# Editing a minibinder against a PqqD family protein

The surface in question belongs to a PqqD family protein from Bacillota. It runs from a group of largely hydrophobic strands and an adjoining short helix, along an exposed strand edge, to a patch among the target's other helices. A 66-residue minibinder covers it with helices, a strand and a long trailing loop.

Target sequence: MQLKLKSDLILREVADQHVIVPVGKRVQEVTSIVYISSSAAYLWEYMKNNEFEIDDLVKMIVEHYDGVSEETARKDVEGYIKLLTDNYIIDDGRVRGSVYVRVPKK

Starting binder: GPFYISPELARIILRDVRRFYREQLRDQGVSPVEIRRILDRITVRVIPLDPNGGNGPYPPKDERNQ

The predicted pose of the binder on its target:
Amino acid sequence: MQLKLKSDLILREVADQHVIVPVGKRVQEVTSIVYISSSAAYLWEYMKNNEFEIDDLVKMIVEHYDGVSEETARKDVEGYIKLLTDNYIIDDGRVRGSVYVRVPKK
Amino acid sequence: GPFYISPELARIILRDVRRFYREQLRDQGVSPVEIRRILDRITVRVIPLDPNGGNGPYPPKDERNQ
């Protein structure tokens, strides 16, 4: 199950916080930007540059952080991906109203 | 939703993002009037959870030995 982030999104650090912002021509149509946690940002850096699976992200959490079981990491990663999907950050090939990107005009 | 961002932090974030976007839009050749219109409408949305379920960040391995 390969997933990928929508293109034209970057992570920006502001006041020690992490914000996902559209870039490129879509900036002209942006209505909102997204605030995420530091561990979510760590996963984002991989996801931005790769197609990925849940198992890839679970492995990253277990390897990067000490004292985290695979079971806990999997539950957390699955929740994170669901939130990204529900907020239209995962590329699913559909073009509908976006939390932070307006529907492109022709 | 279950999470929120303080109004003060949101203002700080929006100020930075609007400054960043102003530079990007200027580089794209967007007119000053249109730049102002775009920037005025931007809001912040919060994704309510981090991957660790909101219990705080997982400890980095390196920090545990520092």

All structures and binding changes here are computed, and none is measured in a lab. Each round edits the incumbent, the leading design at that point, and is judged against it.

## Round 1: N52F and P57A

What happens when the binder's long loop gains a phenylalanine and loses a proline?

Result: Predicted affinity decreases, and the starting design stays. Neither old residue holds a consistent contact, nor does Ala57. Phe52 reaches a target patch that includes Leu43, Ile61 and Tyr80, while binder Lys61 loses its hydrogen bond to the backbone of target Glu63. The added packing makes the decline hard to explain from contacts alone.

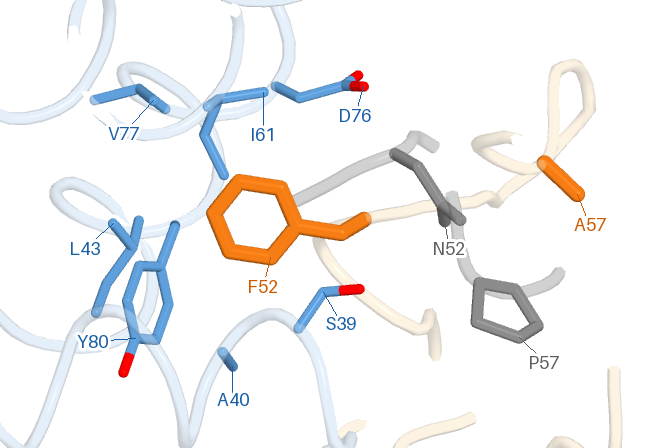
N52F and P57A near target Leu43, Ile61 and Tyr80, with old side chains gray, new ones orange and target residues blue. Here and below, any dashes link polar atoms that lie close in one sampled model; the description keeps to bonds found in a majority of the models.

## Round 2: I47W

How does tryptophan fare on the binder's strand?

Result: Predicted affinity is essentially unchanged, so the edit is set aside. Ile47 lies against target Val34, Leu83 and Asn87 and pairs its backbone with Tyr35. Tryptophan keeps all this and also reaches target Leu84 and Ile89. The site seems to have room for bulk without rewarding it.

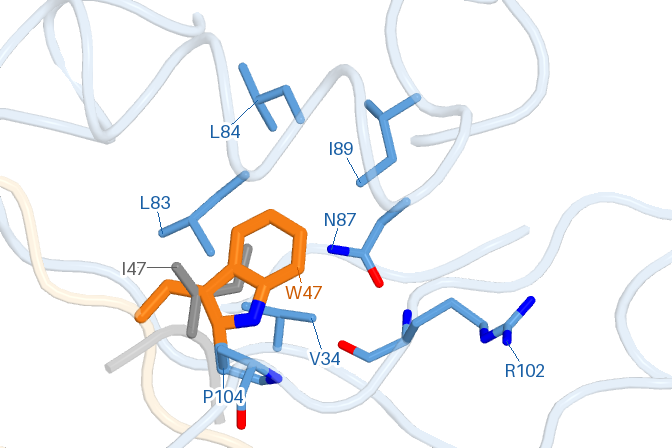
I47W beside target Val34, Leu83, Leu84, Asn87 and Ile89.

## Round 3: I38E

What does an acidic residue do in the binder's second helix?

Result: The predicted effect is strongly negative, and the incumbent stands. Ile38 rests against target Gln28. The variant cannot be placed reliably on the target, so its contacts are unknown. A charge here may disrupt hydrophobic packing that holds the binder's helices in position.

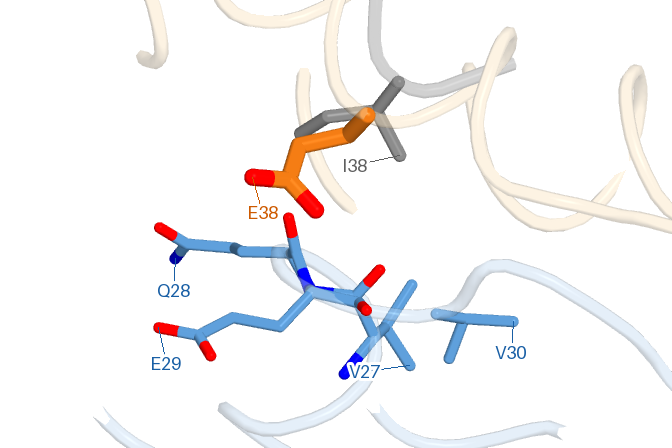
I38E, laid onto the earlier design's pose, near target Val27, Gln28, Glu29 and Val30.

## Round 4: Y21F and R45K

What follows from conservative swaps in the binder's first helix and its strand?

Result: Predicted affinity increases sharply, and this pair becomes the incumbent. Tyr21 sits among target Val21, Pro22, Val27 and Val30, hydrogen bonding to the Pro22 backbone. Phe21 gives up that bond but adds target Ile33, plausibly a good fit for so hydrophobic a pocket.

Lys45 preserves the backbone pairing with target Ile33 and Tyr35 and now meets Asn87 and Arg102, despite sharing the latter's charge. Binder Phe3 also picks up target Ile36 and Ser37. Neither edit can take the credit alone.

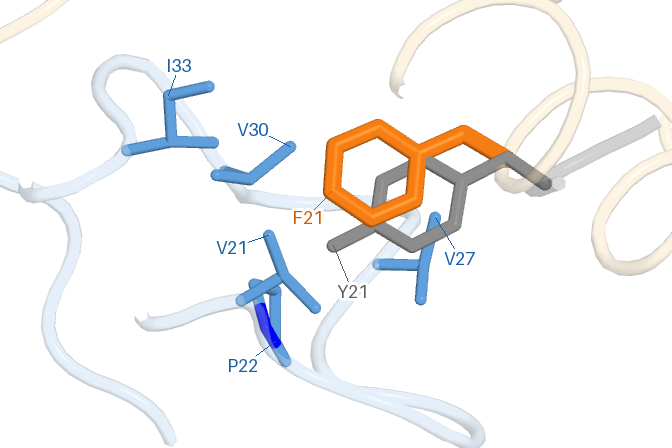
Y21F among target Val21, Pro22, Val27, Val30 and Ile33.

## Round 5: F20N

How does a small polar side chain compare with a ring in the first helix?

Result: The variant is expected to be a much weaker binder and is dropped. Phe20 covers target Ile10, Arg12, Val21 and Val23, whereas asparagine only grazes Arg12. It appears too short and polar to shield this hydrophobic patch.

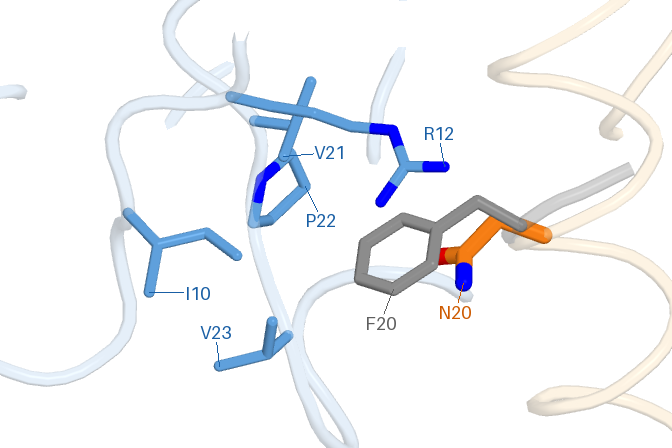
F20N facing target Ile10, Arg12, Val21 and Val23.

## Round 6: I5L, I13W and F20Y

What comes of a leucine in the binder's opening loop and larger aromatics along the first helix?

Result: Predicted affinity decreases steeply, and none of the edits is kept. Position 5 trades target Tyr35 for Gln17. Trp13 retains target Val14, Val19 and Tyr35 and adds Ile33. Tyr20 hydrogen bonds to the backbone of target Pro22 but leaves Ile10 and Val23. That loss echoes round 5, though any of the edits could contribute.

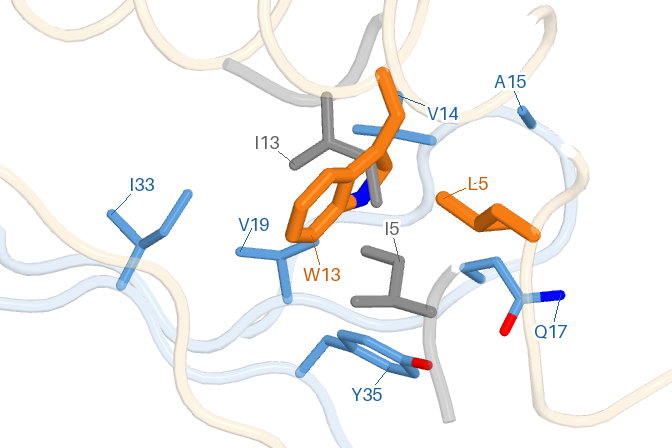
I13W and I5L near target Val14, Gln17, Val19, Ile33 and Tyr35.

## Round 7: L25F, I42F and V44P

How does the binder respond to two new rings and a proline in its strand?

Result: The predicted effect is negative and large, leaving the incumbent in place. Phe25 keeps target Val27 but loses Gln28. Phe42 only brushes target Val30, where isoleucine contacts both Val30 and Ile33. Pro44 adds target Ser32 to Ile33.

The binder also moves: its Ile47 now pairs with target Ile33, and its Leu49 with Tyr35. Proline suits strands poorly and may cause this slip, but it is not tested alone.

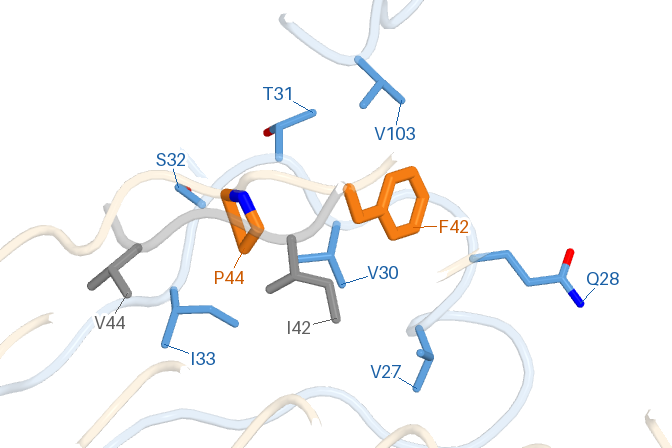
I42F and V44P near target Val30, Ser32 and Ile33, with the old binder laid onto the new pose.

## Round 8: D16W, F20E and K61Q

What if the first helix's acid moves along one turn while a loop lysine becomes neutral?

Result: A far weaker binder is expected, so the set is discarded. Trp16 stays against target Val14 but cannot form Asp16's salt bridge with target Arg12. Glu20 takes over that bridge while abandoning target Ile10, Val21 and Val23. Position 61 swaps glancing contact with target His64 and Tyr65 for a brush with Asp66. The relocated bridge probably cannot make up for the lost hydrophobic cover.

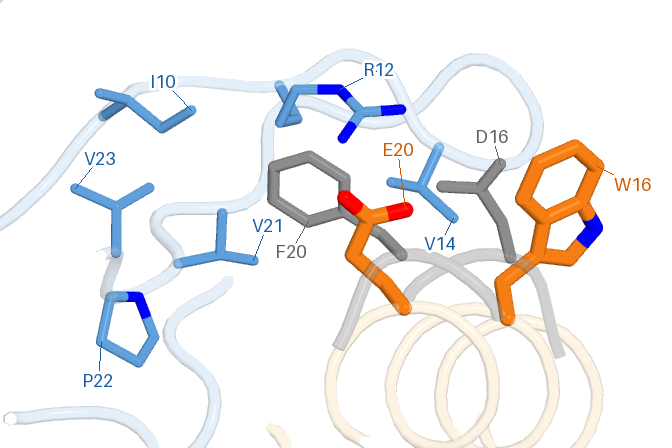
F20E and D16W around target Ile10, Arg12, Val14, Val21 and Val23.

## Round 9: F21I and K45R

What happens with isoleucine at binder position 21 and arginine back at 45?

Result: Predicted affinity decreases markedly, and the incumbent holds. Of the target pocket around Phe21, isoleucine reaches only Val27. Arg45 maintains the strand pairing and hydrogen bonds to target Asn87, but binder Phe3 comes away from target Tyr35, Ile36 and Ser37. A short, branched residue may fit the pocket badly, or the returning arginine may matter.

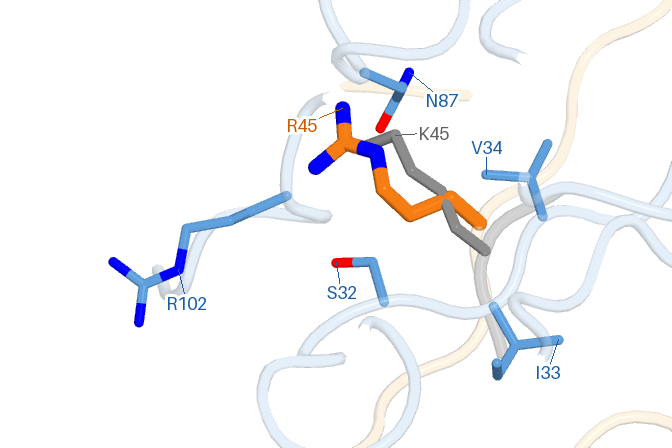
K45R alongside target Ile33, Val34, Asn87 and Arg102.

## Round 10: Y4F and F21M

How does methionine do at binder position 21 when Tyr4 also loses its hydroxyl?

Result: The predicted effect is negative, and neither edit carries forward. Tyr4 skims target Tyr35, while Phe4 has no lasting partner. Met21 retains target Pro22 and Val27 but loses Val21, Val30 and Ile33. The binder's strand also sheds side-chain contacts with target Ile33 and Asn87. This round cannot separate the two edits.

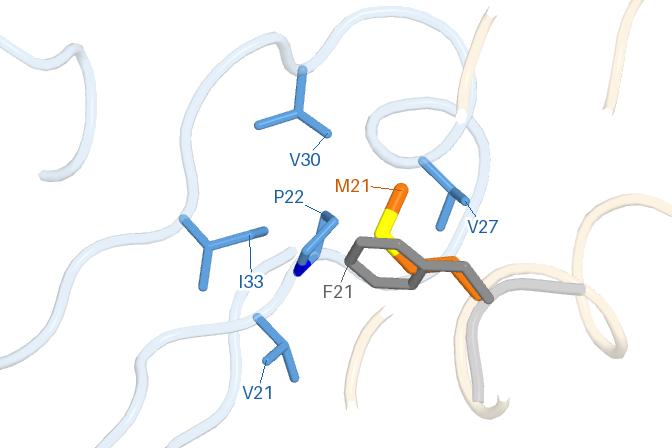
F21M near target Val21, Pro22, Val27, Val30 and Ile33.

## Round 11: V44I, D50A and P57E

What follows when a strand residue grows and the long loop's acid changes place?

Result: The variant is expected to be a stronger binder and takes over as incumbent. Ile44 contacts target Ile33 just as valine does. Ala50 removes a negative charge close to target Asp76. Where Pro57 simply leans on target Ser37, Glu57 hydrogen bonds to the backbone of Ser38 and Ser39 and to the Ser39 side chain.

Those serines begin a helix, where free backbone NH groups welcome a carboxylate. Both that pairing and the relieved repulsion could contribute.

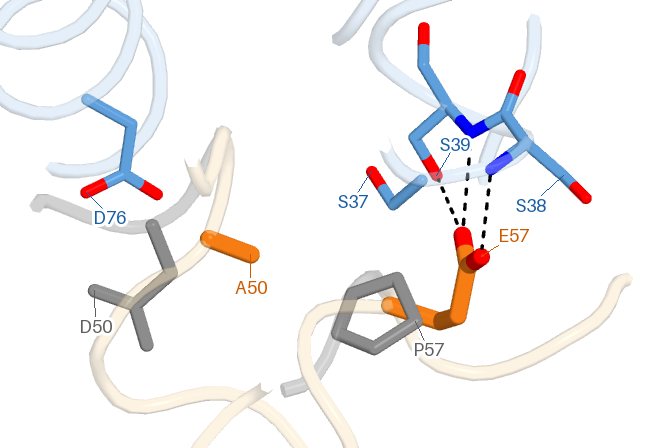
P57E and D50A near target Ser37, Ser38, Ser39 and Asp76.

## Round 12: N52S

What does a smaller polar residue do in the long loop?

Result: The predicted effect is neutral, and Asn52 stays. Neither side chain engages the target consistently, which probably explains the tie. Binder Glu57 gains a hydrogen bond to target Ser38 without evident benefit.

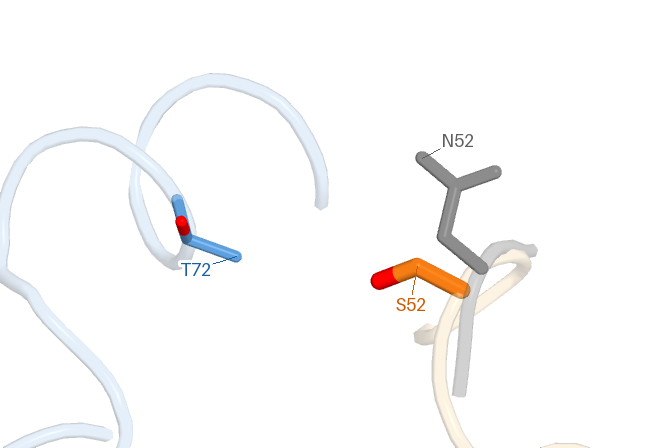
N52S near target Thr72.

## Round 13: P51R

How does arginine compare with proline in the same loop?

Result: Predicted affinity increases, making this the new incumbent. Pro51 just reaches target Asp76, and Arg51 lightly contacts Asp76, Gly79 and Leu83. Binder Pro59 also gains a backbone hydrogen bond with target Asp66. Positive charge near Asp76 or a freer backbone may help, but no salt bridge appears and these light contacts explain little.

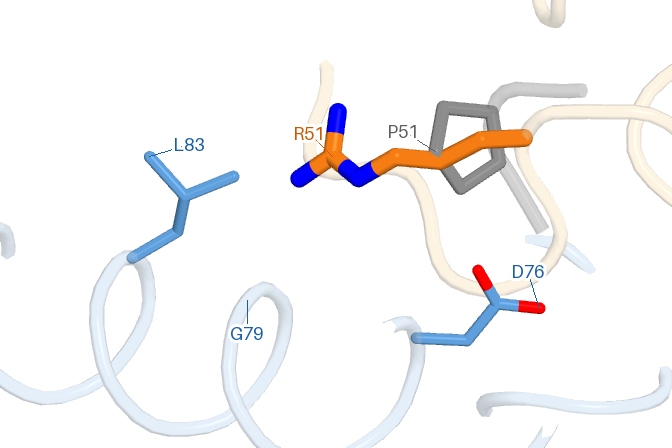
P51R beside target Asp76, Gly79 and Leu83.

## Round 14: Y58W

What happens when the long loop's tyrosine becomes tryptophan?

Result: A weaker binder is expected, so Tyr58 remains. Both rings lie against target Ser39, Ile61, Tyr65, Val68 and Asp76, but only tyrosine hydrogen bonds to Asp76. Neighboring Glu57 loses target Ser37 and trades its side-chain bond from Ser39 to Ser38. The site seems to prefer tyrosine's size and hydroxyl.

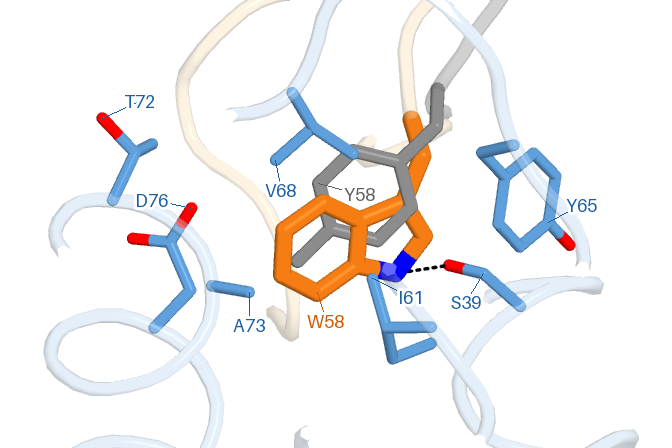
Y58W among target Ser39, Ile61, Tyr65, Val68 and Asp76.

## Round 15: Y58W and D62W

How does that tryptophan fare with another farther down the loop?

Result: The predicted effect is negative, and the incumbent is retained. Trp58 again lacks the bond to target Asp76 and now misses Ser39 and Tyr65 too. Position 62 finds no regular partner as either residue, so the added ring appears to offer no compensation.

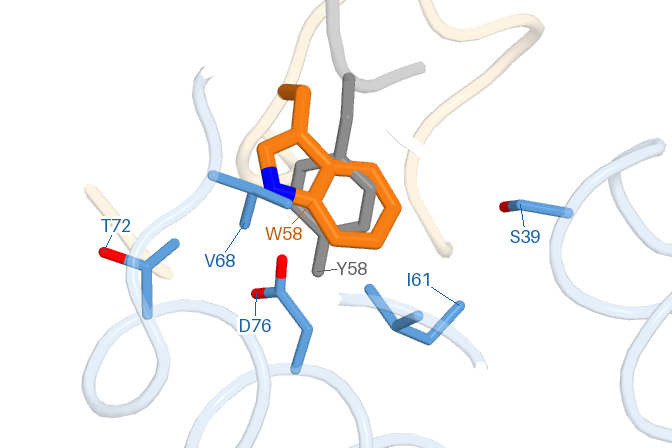
Y58W near target Ile61, Val68 and Asp76, with the old binder laid onto the new pose.

## Round 16: F21M

What does methionine at binder position 21 do by itself?

Result: Predicted affinity holds about level, and Phe21 is kept. Met21 again contacts only target Pro22 and Val27, but binder Gln24 gains target Val27 and binder Ile42 gains Thr31 and Ile33, perhaps compensating. A ring is apparently not essential here. The decline in round 10 may instead reflect Y4F, the combination or the earlier background.

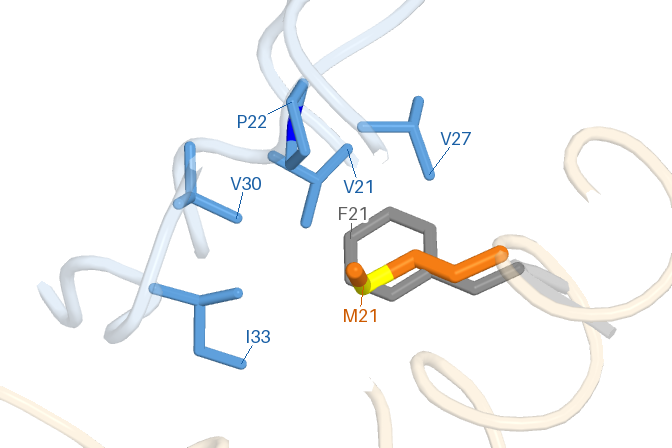
F21M facing target Val21, Pro22, Val27, Val30 and Ile33.

## Round 17: Y4R and I42V

What comes of a charge near the binder's N terminus and a smaller residue just before its strand?

Result: The variant is expected to bind about as well as the incumbent and is not adopted. Arg4 skims target Tyr35 much as tyrosine does. Val42 exchanges firm contact with target Val30 for light contact with Val30, Thr31 and Ile33. Both sites seem to tolerate these swaps.

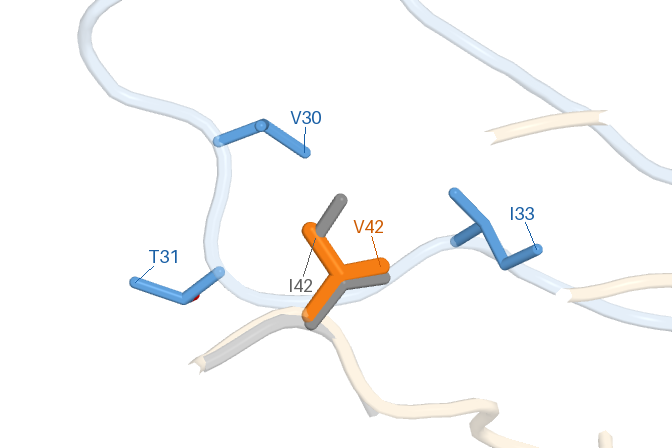
I42V near target Val30, Thr31 and Ile33.

## Round 18: E34R

What does a charge reversal do in the second helix?

Result: There is no clear predicted effect, so Glu34 stays. Glutamate has no persistent target partner, while arginine hydrogen bonds to the backbone of target Gln28. Such a peripheral bond may gain little over bonding to water.

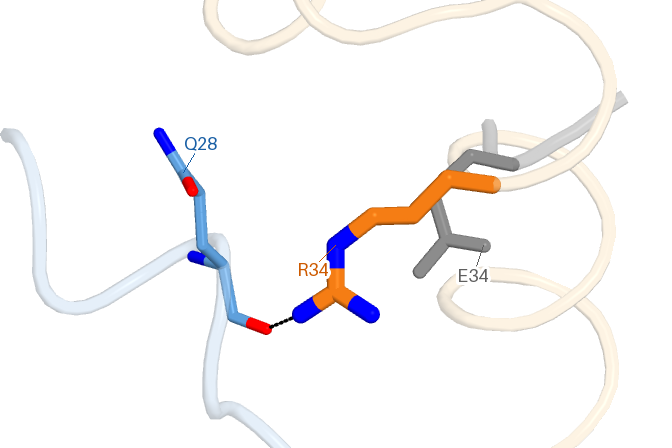
E34R next to target Gln28.

## Round 19: I42V, Y58W and P59I

How do the valine and tryptophan swaps combine with replacing a loop proline?

Result: Predicted affinity decreases substantially, and the incumbent stands. Val42 again sits loosely by target Val30, Thr31 and Ile33, and Trp58 keeps its neighbors without the Asp76 bond. Ile59 preserves the backbone bond to target Asp66, but binder Pro48 leaves target Leu83 and binder Arg41 leaves Thr31. Losing proline's rigidity may add to the cost of Y58W.

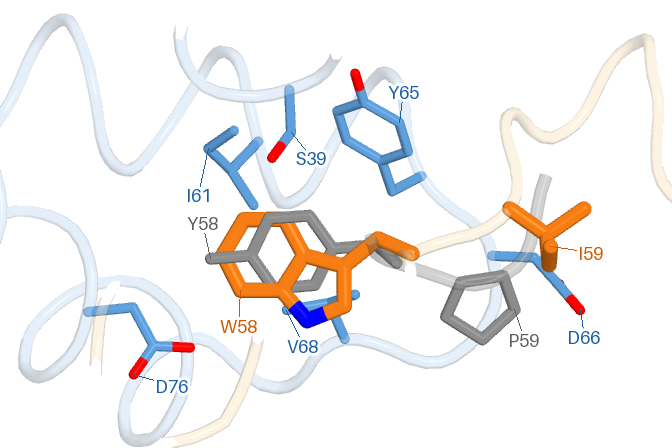
Y58W and P59I near target Ile61, Tyr65, Asp66, Val68 and Asp76.

## The overall best design

The best design comes from round 13 and carries Y21F, V44I, R45K, D50A, P51R and P57E. It is expected to be a much stronger binder than the start, and its interface is modelled with confidence.

Final binder: GPFYISPELARIILRDVRRFFREQLRDQGVSPVEIRRILDRITIKVIPLARNGGNGEYPPKDERNQ

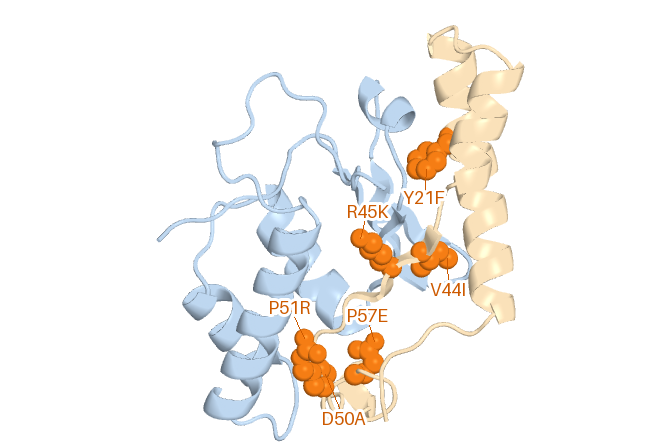
The whole final complex, target pale blue and binder pale orange, with side chains that differ from the start as orange spheres.

## What this target wants

The predictions favor a hydrophobic face on the binder's first helix. Ile13 and Val17 cover the target's strands, Phe20 shields target Ile10 and Val23, and Asp16 pairs with target Arg12. Position 21 does well with phenylalanine, introduced together with Lys45, and can accept methionine. In the second helix, isoleucine at 38 is strongly preferred to glutamate.

They also favor a binder strand paired through positions 43, 45 and 47 with target Thr31, Ile33 and Tyr35. Position 47 suits a hydrophobic side chain near target Leu83, with no predicted gain from extra bulk.

In the long loop, the favored design sets Leu49 against target Leu43, Val77 and Tyr80, and Glu57 against the serines at the helix tip. Around target Asp76 it has a neutral residue at 50, arginine at 51 and a hydrogen-bonding tyrosine at 58.

The predictions argue against polar replacements for Phe20, an acid at 38 and tryptophan at 58. Proline at 44 and isoleucine at 21 are suspect too, though each appears only alongside other edits.